The binder covered a largely helical surface of a ubiquinol-cytochrome c chaperone domain-containing protein from Alphaproteobacteria, where nonpolar side chains lay among charged ones. Nothing was measured in a lab: the structures and the effect of every change were computed.

Target sequence: MSLISRFINILRAPQRKQEGQPAERIYQSVLAASRQPELYIEFDVPDNLDSRFDMLCLHISLVMLRLRQLPDDIQKPLNQSLFDRFFADMDFTLREMGVGDLGVGKRVRKMSEAFMGRLTAYDVALAGDDKEALSLAVARNLRRAETSCAADQRMAAYMRNKHQQLACLSDASLQKGDVDFVAVLAVNGQAYG

Starting binder: MLFKNAKTPEEAWEAFLETLDEIEDLLDEVGDNPEAVPEIIEMIKQAFLEFVNAYIEIRKREQ

Here is the predicted structure of the unmutated complex.
């Protein structure tokens, strides 16, 4: 059975259902949060293309873990629109860099694999009580290192803080796309309301 | 759907990686044929979305 025949219904399907405005608002919040200079400076993350991708993946993962709590008929269209926007940005960025069509395809494949590896690692680490597990997941997936350091512990604390803030958002606010990652940056355990 | 038979996150992940490997083989086969590449990129996006949906369903059952 050919690969094309396995995808034939997907490739020929009508345009998928979209949740344009709420998903765009969420994506803009994620993007703004992932671009905060303080995250790179405070957490010793080099500011390069790979780190920007890893930081974006981290913030999208946090949002996705919250969206998972919504009913399937609401979360699936939001996830669809969110990832359509994510892939459009990756495609656009690569083409601005002069990457040709074949190269874009290979990089989108690599980025898809890398994103899901990060999402699953953060999901498992956030679900447990082991603080070392999240610090190690950060070291591996944000700094691309094999062992954790103090900076990874600070980023893990940031992640747990945002995870809790997202858990406190109402379903209604989330469905409208009212996610405000950028309003408050928790630094060194300082609480933000 | 692509990953409907996966019962664990690990099964879904292995199926996802296998699908991505097959898509990359197809991408290598078409070379620099610009007409075919956008459709193959769409296959990558769809494999990703199908995996995300399968992963979410599996994790919800584990909670």
């Amino acid at each position: 059975m050919s690969l094309i025949s396995r995808f034939i219904n997907i490739l020929r399907a009508p345009q998928r259902k979209q949740e344009g405005q709420p998903a765009e608002r969420i994506y803009q919040s994620v993007l703004a949060a992932s671009r905060q200079p303080e995250l790179y400076i405070e957490f010793d993350v080099p500011d390069n293309l790979d780190s920007r991708f890893d930081m974006l993946c981290l913030h999208i993962s946090l949002v996705m873990l919250r969206l998972r709590q919504l009913p399937d008929d609401i979360q699936k269209p939001l996830n669809q629109s969110l990832f359509d926007r994510f892939f459009a940005d990756m495609d656009f960025t690569l083409r601005e860099m002069g990457v040709g069509d074949l190269g874009v395809g290979k990089r989108v494949r690599k980025m898809s694999e890398a994103f899901m590896g990060r999402l699953t690692a953060y999901d498992v680490a956030l679900a447990g009580d082991d603080k070392e597990a999240l610090s190690l997941a950060v070291a591996r997936n944000l700094r691309r290192a094999e062992t954790s350091c103090a900076a990874d512990q600070r980023m893990a604390a940031y992640m747990r803080n945002k995870h809790q803030q997202l858990a406190c958002l109402s379903d209604a606010s989330l469905q409208k796309g009212d996610v405000d990652f950028v309003a408050v940056l928790a630094v060194n355990g300082q609480a933000y309301g | 759907m692509l990953f409907k038979n996966a019962k664990t996150p690990e099964e879904a992940w292995e199926a996802f990686l296998e699908t991505l490997d097959e898509i990359e083989d197809l991408l290598d086969e078409v070379g620099d044929n610009p007409e075919a590449v956008p459709e193959i990129i769409e296959m990558i996006k769809q494999a990703f979305l199908e995996f995300v949906n399968a992963y979410i369903e599996i994790r919800k059952r584990e909670q």

The binder was a two-helix miniprotein of 63 residues. Its first helix lay against the target's Leu3, Phe7, Lys106, Arg109 and Glu113, while its second ran past the target's Phe87, Phe83 and Met116 toward Arg68 and Asp123. Each trial mutated the best design so far and was compared with it.

## Trial 1: positions 24 and 63

Glu24 to Gln, with Gln63 to Ala, was predicted to weaken binding. In the first helix, Glu24 had formed a salt bridge with the target's Arg109, whereas neutral Gln only grazed Arg109 and Lys106. Terminal Gln63 had little contact to lose, so the missing charge pair was the likelier cause. Neither mutation was kept.

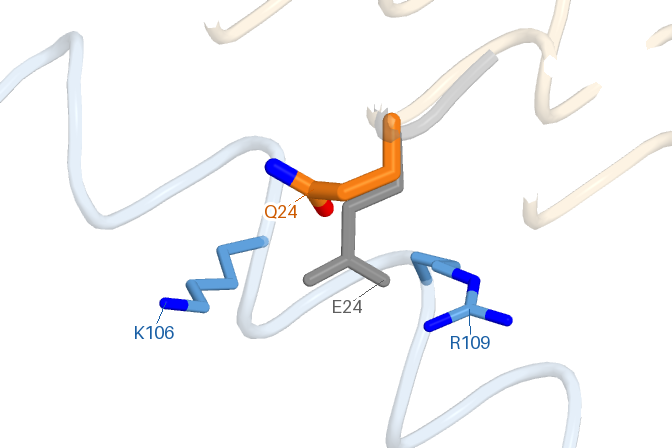
Glu24 to Gln beside the target's Lys106 and Arg109, with the old side chain gray, the new one orange and target residues blue. Here and below, any dashes link polar atoms that lie close in one sampled model; the text follows the consensus of the predictions, so the two can differ.

## Trial 2: position 48

Phe48 to Trp was expected to enhance affinity. From the middle of the second helix, Phe had touched the target's Phe83, Phe87, Ser112, Phe115 and Met116. Trp held all of these and also reached Phe86 and Met111, suggesting that its larger ring filled this hydrophobic pocket more completely. This became the best design so far.

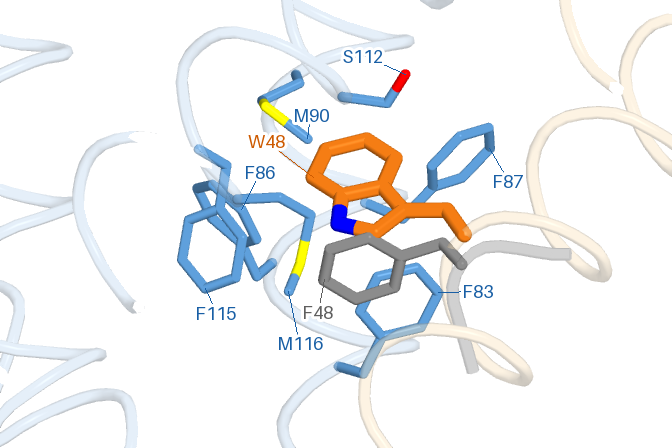
Phe48 to Trp among the target's Phe83, Phe86, Phe87, Met90, Phe115 and Met116.

## Trial 3: positions 28 and 50

Asp28 to Asn and Glu50 to Pro were predicted to weaken binding greatly, and were discarded. Asp28 had paired with the target's Lys106, and Glu50 had rested on its Ile10. The mutant could not be placed reliably, so its contacts were unknown. Proline lacks the backbone NH needed for helical hydrogen bonding and may have disrupted the second helix, though the lost charge could also have mattered.

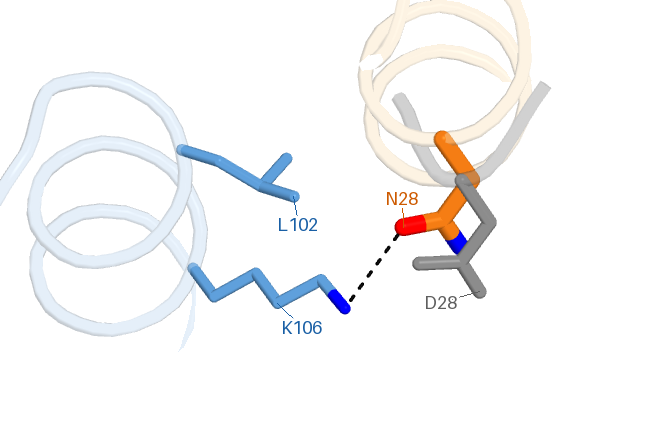
Asp28 to Asn near the target's Leu102 and Lys106.

## Trial 4: positions 21 and 56

Predicted binding strengthened with Asp21 to Asn and Ile56 to Leu. Asn21 replaced a salt bridge to the target's Arg109 with a hydrogen bond. Leu56, like Ile, lay against the target's Arg68, while the binder's nearby Val52 and Tyr55 gained contact with the target's Met64 and Leu119, respectively. Leucine may have seated this end of the second helix better, but neither mutation was tested alone. Both were carried forward.

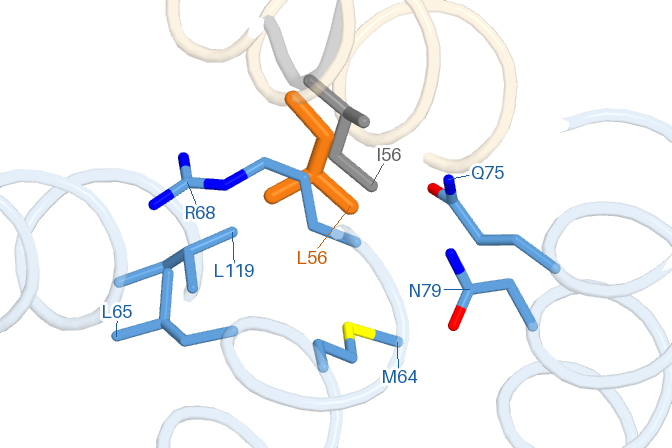
Ile56 to Leu near the target's Met64, Arg68 and Leu119.

## Trial 5: position 17

Leu17 to Ile left expected affinity about the same. Both isomers leaned from the first helix onto the target's Glu113, a contact apparently indifferent to where the side chain branched. Leu stayed.

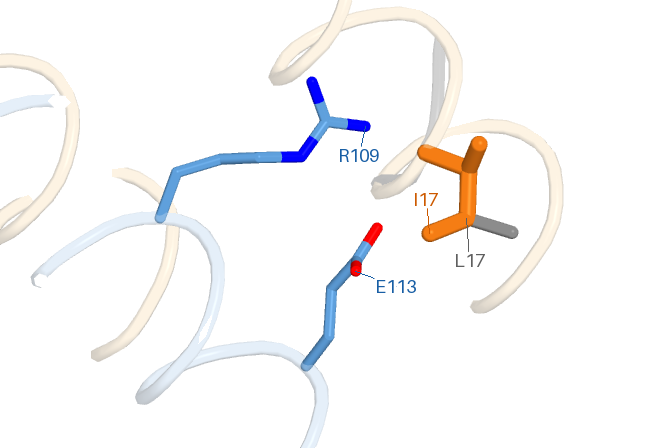
Leu17 to Ile beside the target's Arg109 and Glu113.

## Trial 6: position 56

Leu56 to Val was expected to reduce affinity sharply. Val still touched the target's Arg68, but the binder's Tyr55 lost the target's Leu119, Trp48 lost Met111, and Ile41 lost Val104. The shorter side chain, which also favors helices less, may have shifted the packing along the whole second helix. Leu was retained.

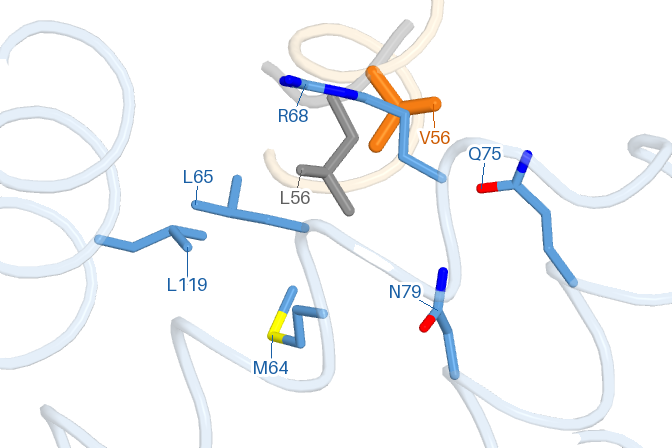
Leu56 to Val near the target's Met64, Arg68 and Leu119.

## Trial 7: position 51

Phe51 to Val made no clear difference to predicted binding. Val still reached the target's Met116 from the second helix, so an aromatic ring seemed unnecessary here. The mutation was not adopted.

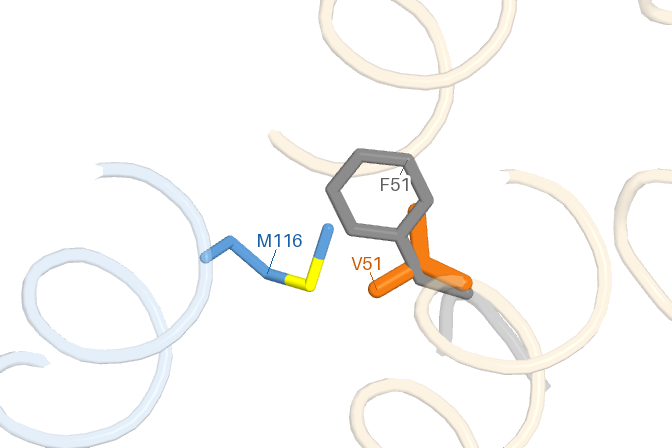
Phe51 to Val against the target's Met116.

## Trial 8: positions 21 and 49

Together, Asn21 to Val and Leu49 to Phe were predicted to weaken binding. Val could not reproduce Asn's hydrogen bond to the target's Arg109. Phe49 added the target's Asn79 to Leu's contacts with Gln80 and Phe83, but the binder's Phe16 and Leu17 lost their hold on the target. Either the missing hydrogen bond or the extra bulk could have been responsible, and both mutations were dropped.

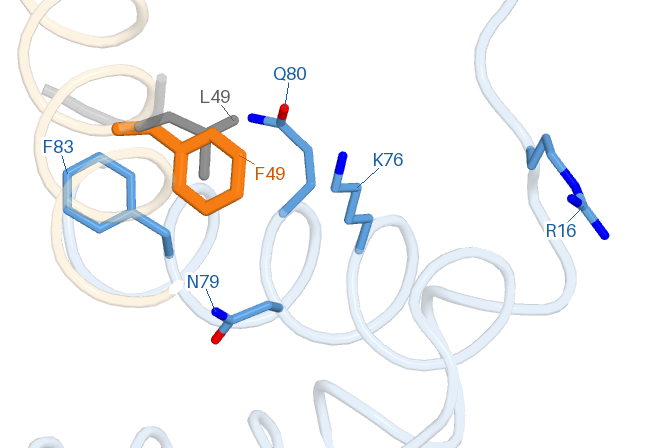
Leu49 to Phe beside the target's Asn79, Gln80 and Phe83.

## Trial 9: positions 37 and 60

Expected affinity fell steeply with Val37 to Lys and Lys60 to Glu, at opposite ends of the second helix. Lys37 lost Val's contact with the target's Asp101. Lys60 had paired with the target's Asp72 and donated hydrogen bonds to the backbone of its Arg68 and Leu70. Glu60 formed a salt bridge with Arg68 instead, probably a poor exchange for that network, although position 37 may have shared the blame. Neither was kept.

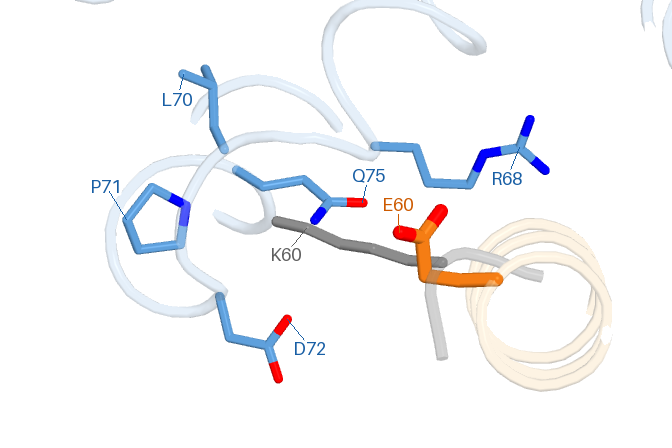
Lys60 to Glu near the target's Arg68, Leu70 and Asp72.

## Trial 10: positions 37 and 51

Val37 to Trp, combined with Phe51 to Ile, was expected to reduce affinity. Trp37 touched the target's Leu102 as well as Asp101, and Ile51 remained on its Met116, but the binder's Phe16 and Leu17 lost their contacts. Since Val had been tolerated at position 51, the bulky Trp was the stronger suspect, without being proven the cause. The pair was set aside.

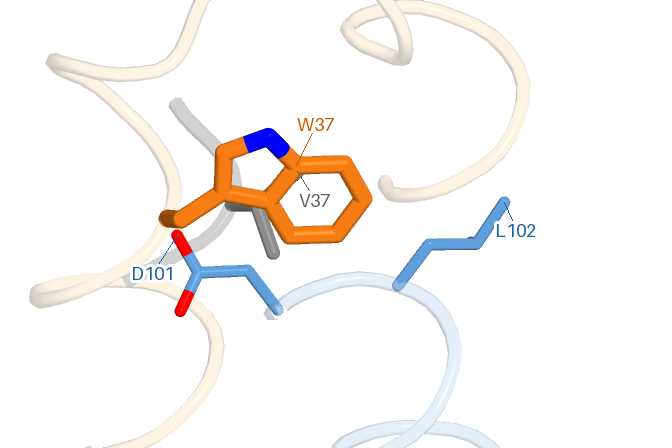
Val37 to Trp beside the target's Asp101 and Leu102.

## Trial 11: positions 19 and 43

Thr19 to Ala and Met43 to Leu were predicted to weaken binding and were not retained. Ala19 no longer reached the target's Phe7. Leu43 kept the target's Phe7 and Leu11 but lost its Leu3, as did the binder's Ile23 and Leu26. The shorter side chains, one on each helix, seemed to loosen the cover over this hydrophobic patch.

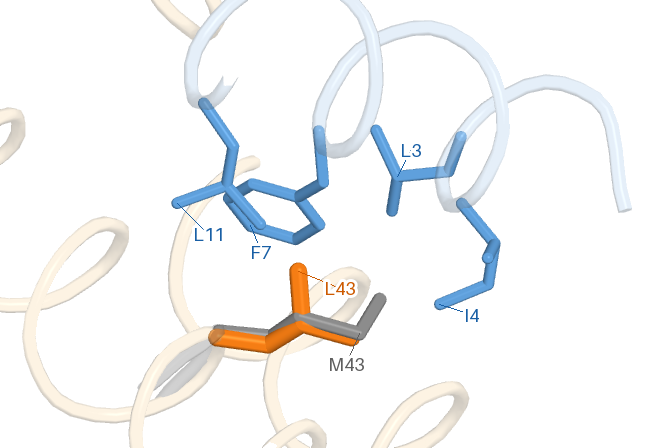
Met43 to Leu among the target's Leu3, Ile4, Phe7 and Leu11.

## Trial 12: positions 45 and 56

Predicted binding also weakened with Lys45 to Leu and Leu56 to Met. Lys45 had lain along the target's Phe83 and Phe87 while pairing with its Asp84; Leu kept only Phe87. Met56 reached beyond the target's Arg68 to Met64 and Leu119, but the binder's Trp48 lost the target's Phe87 and Met111. The added reach apparently did not offset the lost salt bridge and poorer pocket packing. Both mutations were dropped.

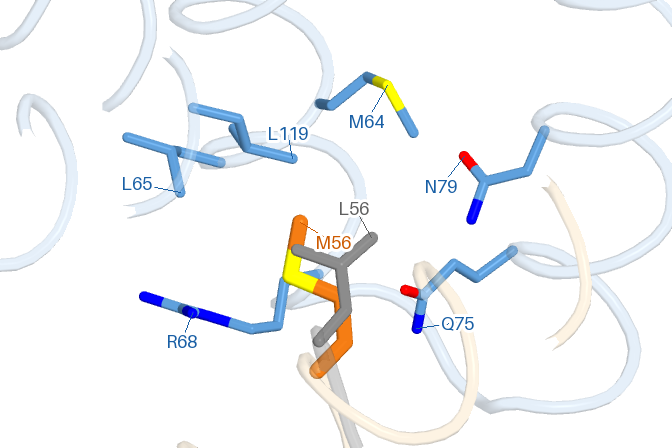
Leu56 to Met near the target's Met64, Arg68 and Leu119.

## Trial 13: positions 22 and 55

The combination of Glu22 to Gln and Tyr55 to Phe was expected to reduce affinity. Gln22 gave up the salt bridge to the target's Arg6. Phe55 stayed on the target's Leu119 and Thr120 but had no hydroxyl to hydrogen-bond with its Asp123. Each helix thus lost a polar link, and either loss might explain the result. The best design so far stood.

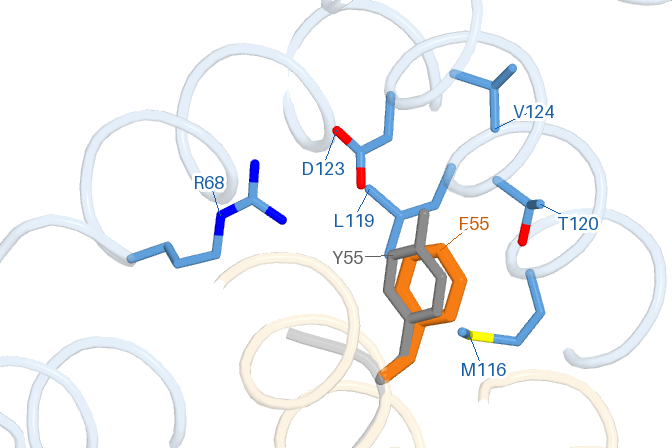
Tyr55 to Phe beside the target's Leu119, Thr120 and Asp123.

## Trial 14: positions 49 and 57

Leu49 to Tyr with Glu57 to Val was predicted to weaken binding. The local contacts did not explain this: Tyr49 added hydrogen bonds to the backbone of the target's Lys76 and Gln80, and Val57 removed a negative charge near its Asp72. However, the binder's Phe16 and Leu17 lost contact as in trial 8, hinting that a ring at position 49 shifted the binder. Neither mutation was carried forward.

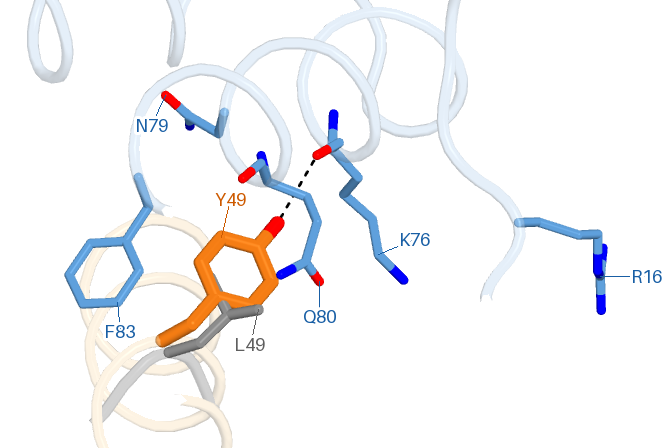
Leu49 to Tyr near the target's Lys76, Asn79, Gln80 and Phe83.

## Trial 15: positions 51 and 52

Phe51 to Ala and Val52 to Ile were expected to enhance affinity. Even the small Ala51 touched the target's Met116. Ile52 kept Val's contacts with the target's Met64 and Met116 and added Phe83 and Phe115, which also lined the pocket holding the binder's Trp48. Fuller packing there was a plausible cause, though Ala may have helped by favoring the helix. Both entered the best design so far.

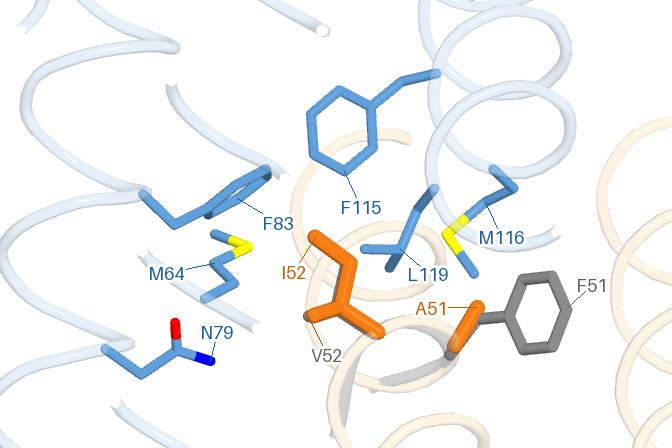
Phe51 to Ala and Val52 to Ile near the target's Met64, Phe83, Phe115 and Met116.

## Trial 16: positions 2 and 17

Leu2 to Ala, alongside Leu17 to Ser, was predicted to weaken binding. Leu2, in the N-terminal loop, had covered the target's Phe7 and Ile10, and Leu17 had touched its Glu113. Neither small replacement made steady contact, and the binder's Glu22 lost its salt bridge to the target's Arg6. Nonpolar bulk seemed to matter at one or both sites, and the leucines stayed.

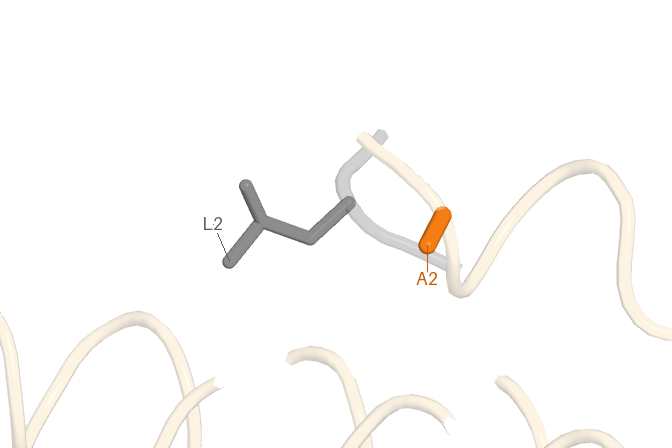
Leu2 to Ala, with the old binder laid onto the new pose and no target residue near enough to draw.

## Trial 17: positions 23 and 38

Expected affinity was essentially unchanged by Ile23 to Leu and Pro38 to Lys. Leu23 covered the target's Leu3 and Phe7 just as Ile had. Pro38 had only brushed the target's Asp101, and Lys found no stable partner, so little was apparently at stake there. Neither was adopted.

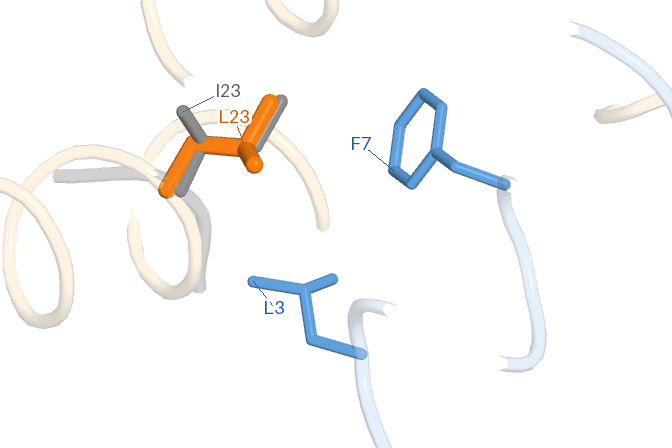
Ile23 to Leu against the target's Leu3 and Phe7.

## Trial 18: position 19

Thr19 to Ile had little effect on predicted binding. Ile lost Thr's contact with the target's Phe7 and only skimmed its Leu3 and Arg6, suggesting that this first-helix position contributed little. Thr was kept.

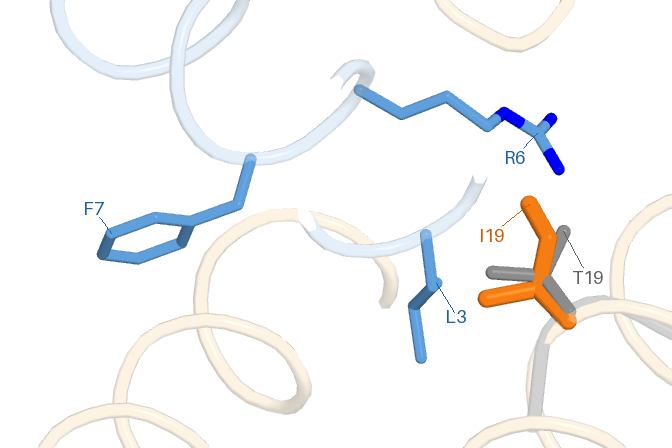
Thr19 to Ile near the target's Leu3, Arg6 and Phe7.

## The design and its target

The best design overall came from trial 15. It carried Asp21 to Asn, Phe48 to Trp, Phe51 to Ala, Val52 to Ile and Ile56 to Leu. Its interface was modelled with confidence, and it was predicted to bind far more strongly than the starting design.

Final binder: MLFKNAKTPEEAWEAFLETLNEIEDLLDEVGDNPEAVPEIIEMIKQAWLEAINAYLEIRKREQ

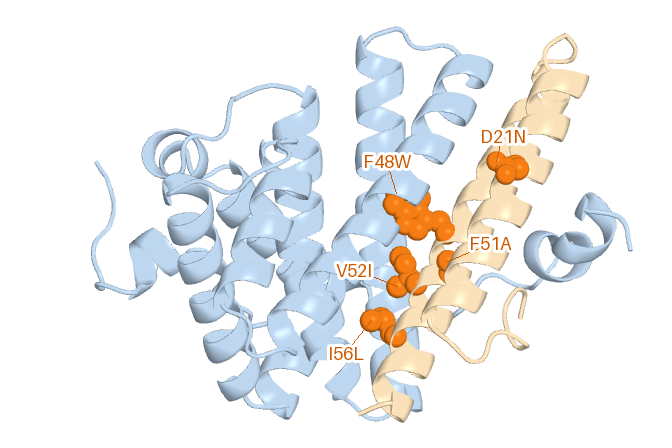
The final complex, with the target pale blue, the binder pale orange and side chains that differ from the start as orange spheres.

The predictions favored a well-filled hydrophobic center: Trp at binder position 48, in the pocket around the target's Phe83, Phe87 and Phe115, supported by Ile52 and Leu56. Only Trp48 over Phe and Leu56 over Val were established by single mutations; the other preferences were inferred from combined changes and contacts. Position 51 could be small, and the binder's Leu2, Met43 and Ile or Leu at 23 suited the patch around the target's Leu3 and Phe7.

Around this center, the predictions favored complementary polar groups. The binder's Glu22, Glu24 and Asp28 faced the target's Arg6, Arg109 and Lys106, with Asn21 also hydrogen-bonding to Arg109. Its Lys45 and Lys60 paired with the target's Asp84 and Asp72, and its Tyr55 offered a hydroxyl to the target's Asp123.

Designs fared worse when they stripped these polar links, shortened Leu56, put proline in the middle of the second helix, or carried aromatic rings at positions 37 or 49. Those rings made extra contacts in designs that were nonetheless predicted to bind more weakly, so the predictions favored added bulk where the target had a pocket to receive it.